Fitting an antibody to a MoaD/ThiS family protein

This site poses a mixed chemical problem. Nonpolar side chains lie beside positively charged ones, and a glycine-rich tail offers more backbone than side chain to hold. The target is a MoaD/ThiS family protein from Saprospiraceae, possibly one domain of it, and the binder is an antibody Fv. All structures and effects on binding described here come from computation, not experiment.

Target: MITIFIPTPLRRFTSDKSSVIVAARNVTEAIRQLITSHPSLSPYIYDESELIRKHVRIYLGEEDIREKQGTDTLLKDGDELSIIPAIAGGSGLVN

Starting design: VH: QVHLEESGGGLVKPGGSLRLSCVASGFTFSKSTMSWIRQAPGKGLEWLSYIGKTSSDTSNADSMKGRFTISRDNARSSLYLQVHSLRVEDTAVYYCARLTYDKVDWVAVIDHWGQGTLVTVSS VL: QSALTQPPSASGTPGQRVTISCSGSSSNIDVLGAHWYQQLPGTAPKLLIYSNNKRPSGVPDRFSGSRSGTSASLAISGLRSEDEADYYCAAFDIDVSGTVFGTGTKVTVL

Numbering runs sequentially along each chain. Each step is built on, and compared with, the best design so far, called the current lead.

What does light-chain L32Q, in CDR-L1, do?

Result: It scores below the current lead, the starting design. Leucine packs against target P9 and P85, whereas glutamine yields no reliable model of the complex. A polar amide probably suits these nonpolar rings poorly.

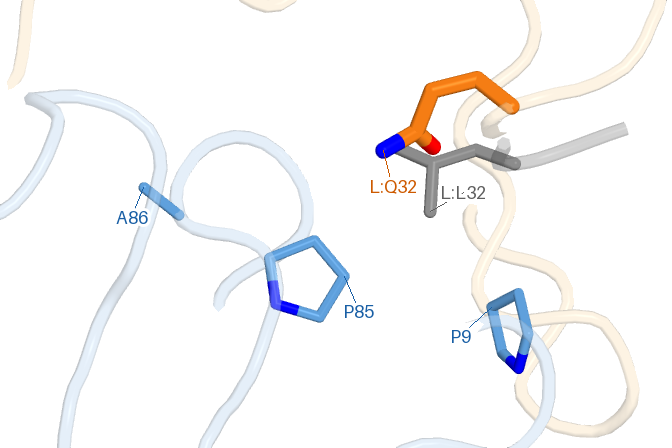
Light-chain L32Q beside target P9, P85 and A86, with the old side chain gray, the new one orange and target residues blue. The close-ups each come from a single predicted structure, whose polar contacts are dashed; the text counts only contacts that most of the models share.

How does heavy-chain W106E + light-chain V31M fare?

Result: It scores about level, so the lead stays. In CDR-H3, tryptophan lies against target P7, S82 and I84. Glutamate keeps P7, hydrogen-bonds to target T8 and forms a salt bridge with R11. Methionine retains valine's contact with target Y44 and adds L10. Heavy-chain T100 loses a hydrogen bond, and gains and losses may cancel.

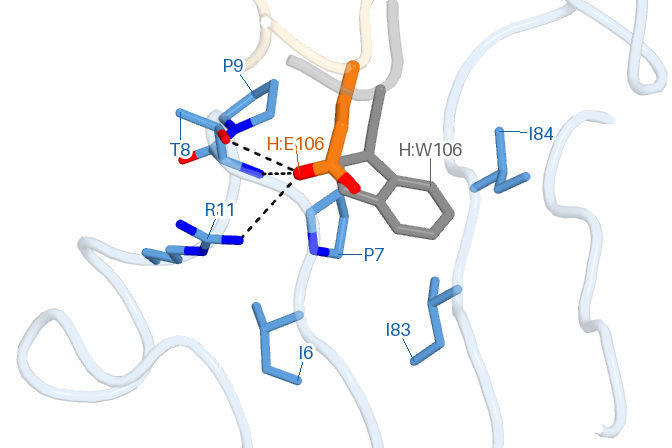
Heavy-chain W106E near target P7, T8, R11 and I84.

What happens with heavy-chain Y50G + Y101R?

Result: The pair scores below the lead. Y50 in CDR-H2 rests on target I87, and Y101 in CDR-H3 on target I84 and A88. No dependable pose emerges afterward. Removing a ring or putting charge against nonpolar residues could each be responsible.

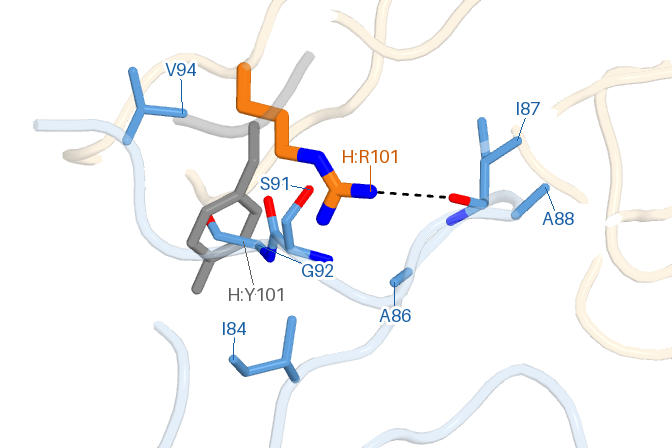
Heavy-chain Y101R near target I84, I87 and A88.

What comes of heavy-chain K31I + light-chain S26P?

Result: The score hardly moves, and neither change is kept. In CDR-H1, lysine's backbone hydrogen bond to target G90 gives way to isoleucine packing on S91. Proline, like serine, only grazes target Y44.

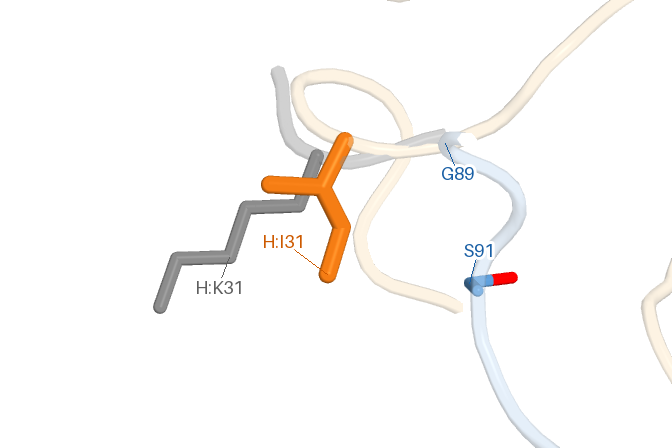
Heavy-chain K31I beside target G89 and S91.

How does heavy-chain T33S + light-chain Y50A compare?

Result: It roughly ties, leaving the lead in place. Threonine in CDR-H1 brushes target I87, A88 and G89, while serine hydrogen-bonds to the A88 backbone. Alanine gives up the framework tyrosine's contact with target L93, but heavy-chain Y101 trades target I84 for L93, perhaps compensating.

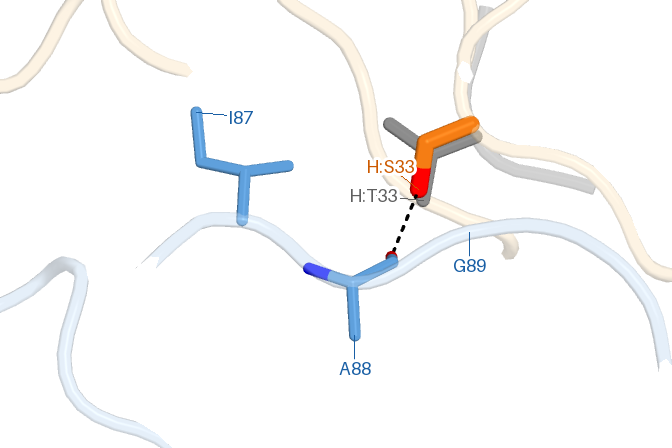
Heavy-chain T33S beside target I87, A88 and G89.

What follows from heavy-chain D105Y + light-chain F92N?

Result: This design scores below the lead and cannot be placed confidently on the target. D105 in CDR-H3 only skims target T8 and P9, while F92 in CDR-L3 packs against target H55 and A86. Added bulk at the first position or lost nonpolar surface at the second may be the cause.

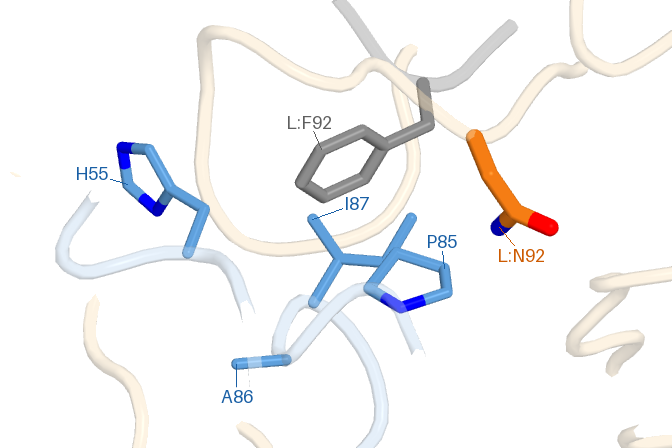
Light-chain F92N near target H55, A86 and I87.

Where does heavy-chain S32Y + Y101L land?

Result: It scores above the lead, and both changes are carried forward. Serine in CDR-H1 hardly reaches target G89 and G90, but tyrosine packs on both, plausibly because glycine leaves backbone exposed to a flat ring. Leucine preserves the contacts with target I84 and A88. Heavy-chain A108 and V109 also gain contacts with the tail. The credit belongs to the pair.

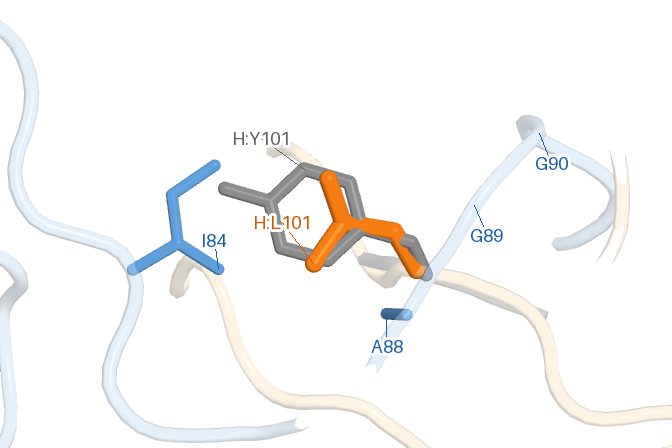
Heavy-chain Y101L near target I84, A88, G89 and G90.

What about heavy-chain L101G + light-chain V31L?

Result: There is little difference in score, and the lead stands. Glycine loses the packing on target I84 and A88 but makes a backbone hydrogen bond with G89, while heavy-chain K103 takes up I84. Light-chain L31 adds target P9 to Y44. The loop seems able to redistribute its contacts.

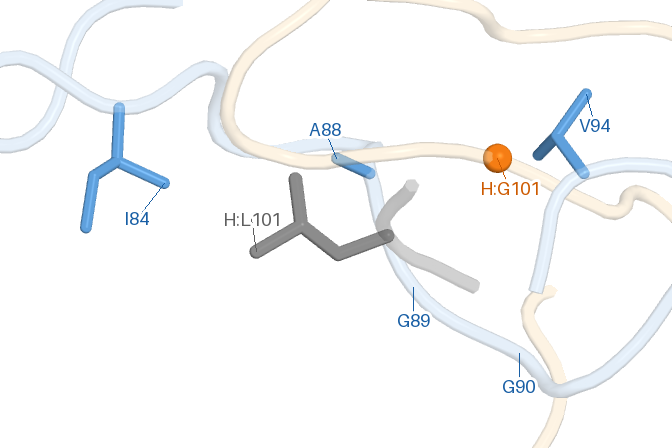
Heavy-chain L101G near target I84, A88 and G89.

What is the effect of heavy-chain W106D?

Result: Aspartate scores above tryptophan and joins the lead. It still touches target P7 and I84, and adds hydrogen bonds to the backbone and side chain of T8, while neighboring heavy-chain D105 loses its T8 contacts. A short carboxylate appears to fit here. Glutamate made similar bonds without a gain, though it is longer and came with a second change.

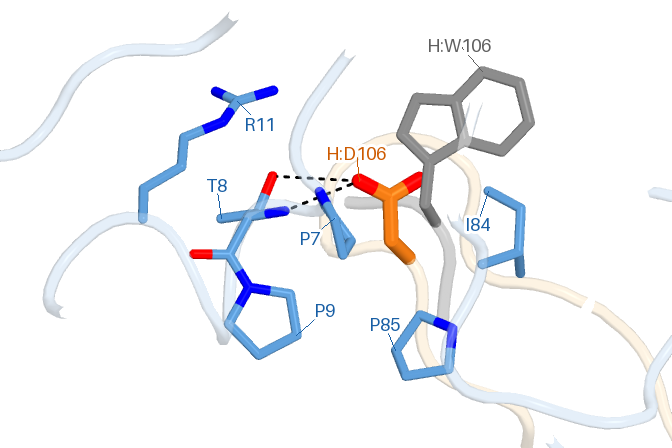
Heavy-chain W106D beside target P7, T8 and I84.

How does light-chain F92L perform?

Result: It scores below the lead and is dropped. Phenylalanine now packs on target H55 and I87, whereas leucine rests only on A86. Nonpolar character alone seems insufficient; the ring's breadth probably matters.

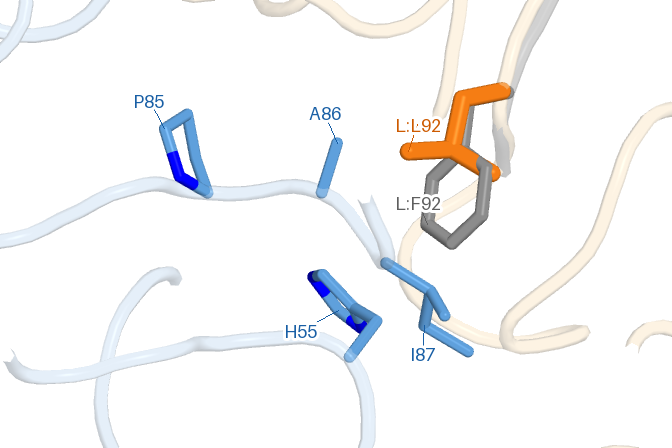
Light-chain F92L near target H55, A86 and I87.

What does heavy-chain T33G + D106G bring?

Result: The score falls far below the lead's. T33 packs on target I87 and hydrogen-bonds to the G89 backbone, and D106 bonds to target T8. The glycines retain only glancing contacts. Losing two polar anchors and loosening two loops could explain the drop.

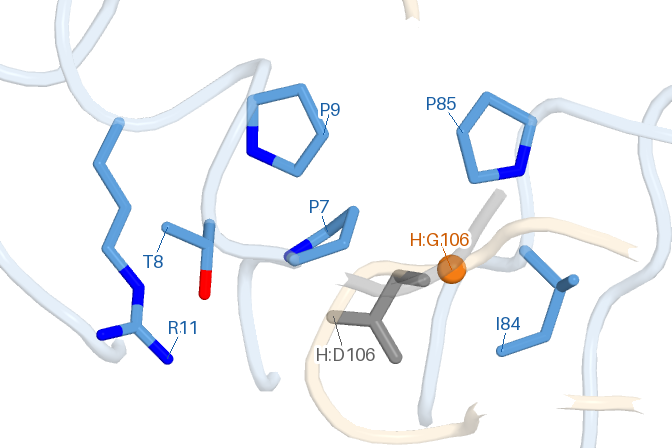
Heavy-chain D106G beside target P7, T8 and I84.

How does heavy-chain T100A + light-chain L32F turn out?

Result: It scores much the same and is not adopted. Alanine in CDR-H3 keeps target L93 but loses threonine's hydrogen bonds to the S91 and G92 backbone. Phenylalanine stays on target P9 and exchanges P85 for Y44, consistent with a preference for nonpolar side chains there.

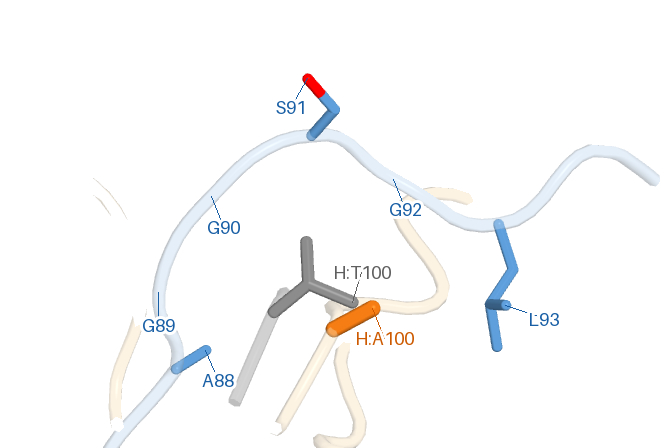
Heavy-chain T100A near target S91, G92 and L93.

What happens under heavy-chain D105N + light-chain I94R?

Result: Together they score below the lead. Asparagine, like aspartate, scarcely meets target T8 and P9. In CDR-L3, arginine keeps the Y44 contact and backbone bond to R53 on the target, but trades H55 for P43 and brings positive charge close to R53. Repulsion is plausible, though the asparagine may also contribute.

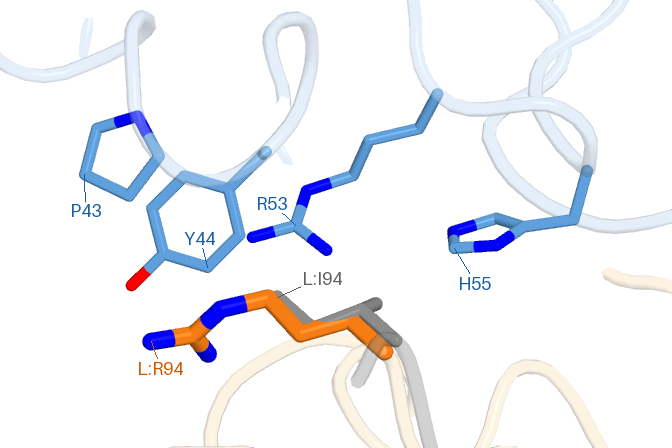
Light-chain I94R among target P43, Y44, R53 and H55.

Where does heavy-chain D57S + V109T rank?

Result: It scores below the lead. Serine in CDR-H2 gives up aspartate's salt bridges with target R57 and R66, and threonine in CDR-H3 loses valine's packing on target L93. The antibody shifts, rearranging its contacts along the tail. Either loss could matter.

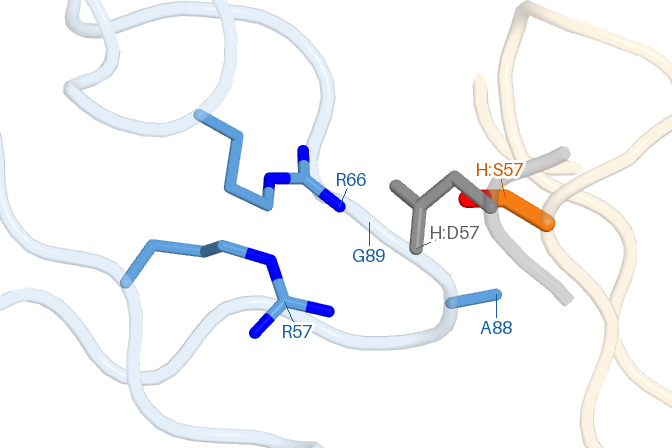
Heavy-chain D57S near target R57 and R66.

What does light-chain I94V + D95N do?

Result: The pair scores above the lead and replaces it. Valine keeps target Y44, H55 and the backbone bond to R53, but no longer packs on R53. Asparagine turns a salt bridge with R53 into a hydrogen bond. These contacts do not readily explain the gain, and neither change is tested alone.

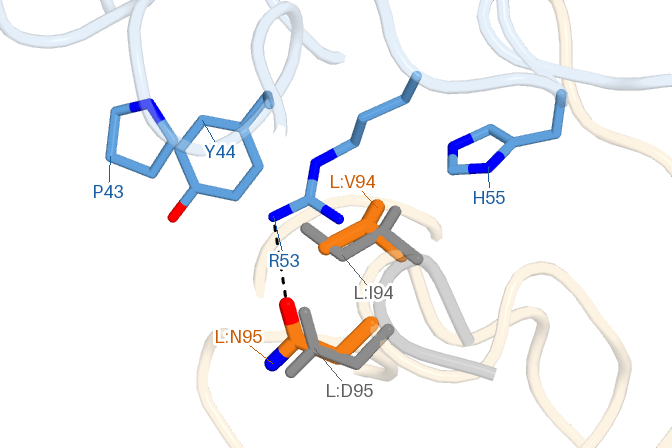
Light-chain I94V + D95N beside target Y44, R53 and H55.

What is the outcome of heavy-chain T33G + D105T?

Result: This design scores far below the lead. T33 hydrogen-bonds to the backbone of target I87 and G89 and packs on A88, while glycine makes only faint contact. Threonine at 105 stays as marginal to target T8 and P9 as aspartate, and heavy-chain D106 loses target P7.

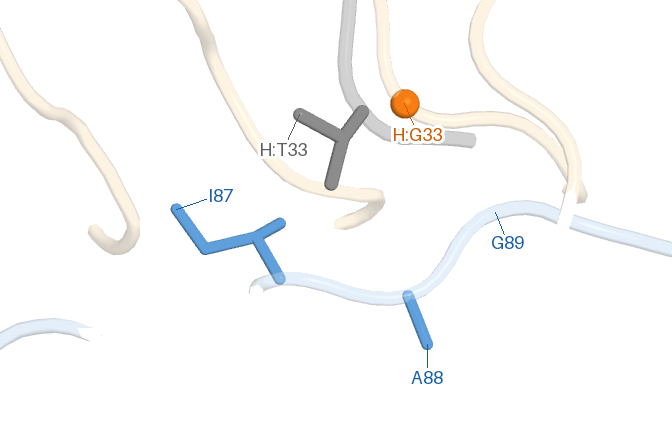
Heavy-chain T33G beside target I87, A88 and G89.

How does heavy-chain D105T fare by itself?

Result: It scores below the lead, which is retained. Its own slight contacts are unchanged, so the cause may be indirect: heavy-chain T33 rearranges its bonds to the tail. The drop is smaller than in the previous step, suggesting that T33G carries a cost of its own.

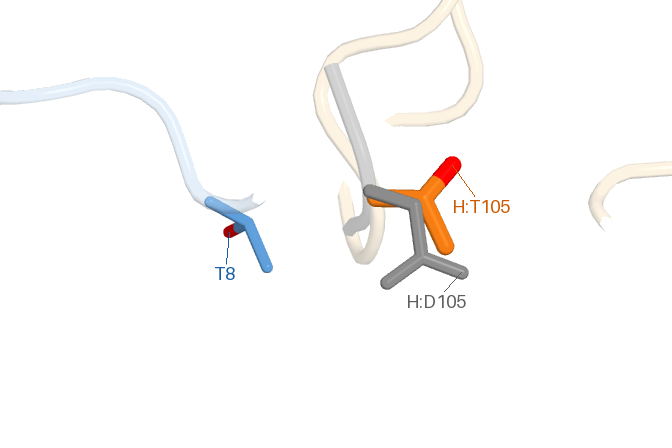
Heavy-chain D105T beside target T8.

The best design overall combines heavy-chain S32Y + Y101L + W106D with light-chain I94V + D95N. It scores far above the start, and its predicted interface is moderately confident.

Final design: VH: QVHLEESGGGLVKPGGSLRLSCVASGFTFSKYTMSWIRQAPGKGLEWLSYIGKTSSDTSNADSMKGRFTISRDNARSSLYLQVHSLRVEDTAVYYCARLTLDKVDDVAVIDHWGQGTLVTVSS VL: QSALTQPPSASGTPGQRVTISCSGSSSNIDVLGAHWYQQLPGTAPKLLIYSNNKRPSGVPDRFSGSRSGTSASLAISGLRSEDEADYYCAAFDVNVSGTVFGTGTKVTVL

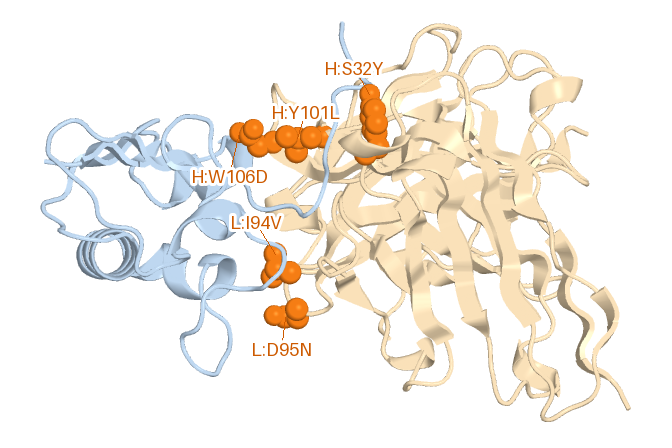
The whole final complex, target pale blue and binder pale orange, with side chains that differ from the start as orange spheres.

What does this target want from a binder? Along its tail, from I87 to L93, the predictions favor backbone hydrogen bonds with packing around them. Heavy-chain 33 appears to need a small hydroxyl side chain. Heavy-chain Y32 and L101 help as a pair, although glycine at 101 is tolerated alongside another change. At target T8, a short acid at heavy-chain 106 is favored, and heavy-chain 105 does best as aspartate despite making little contact.

On the light chain, the predictions favor a nonpolar residue at 32 against target P9, phenylalanine at 92 against target H55, and valine with asparagine at 94 and 95 near target Y44 and R53. Heavy-chain Y50 on target I87 and heavy-chain D57 between target R57 and R66 look worth keeping, though each is changed only within a pair.

The predictions argue against glycine at heavy-chain 33, glutamine at light-chain 32 and loss of the ring at light-chain 92. With less certainty, they also discourage glycine at heavy-chain 106 and arginine at heavy-chain 101 or light-chain 94.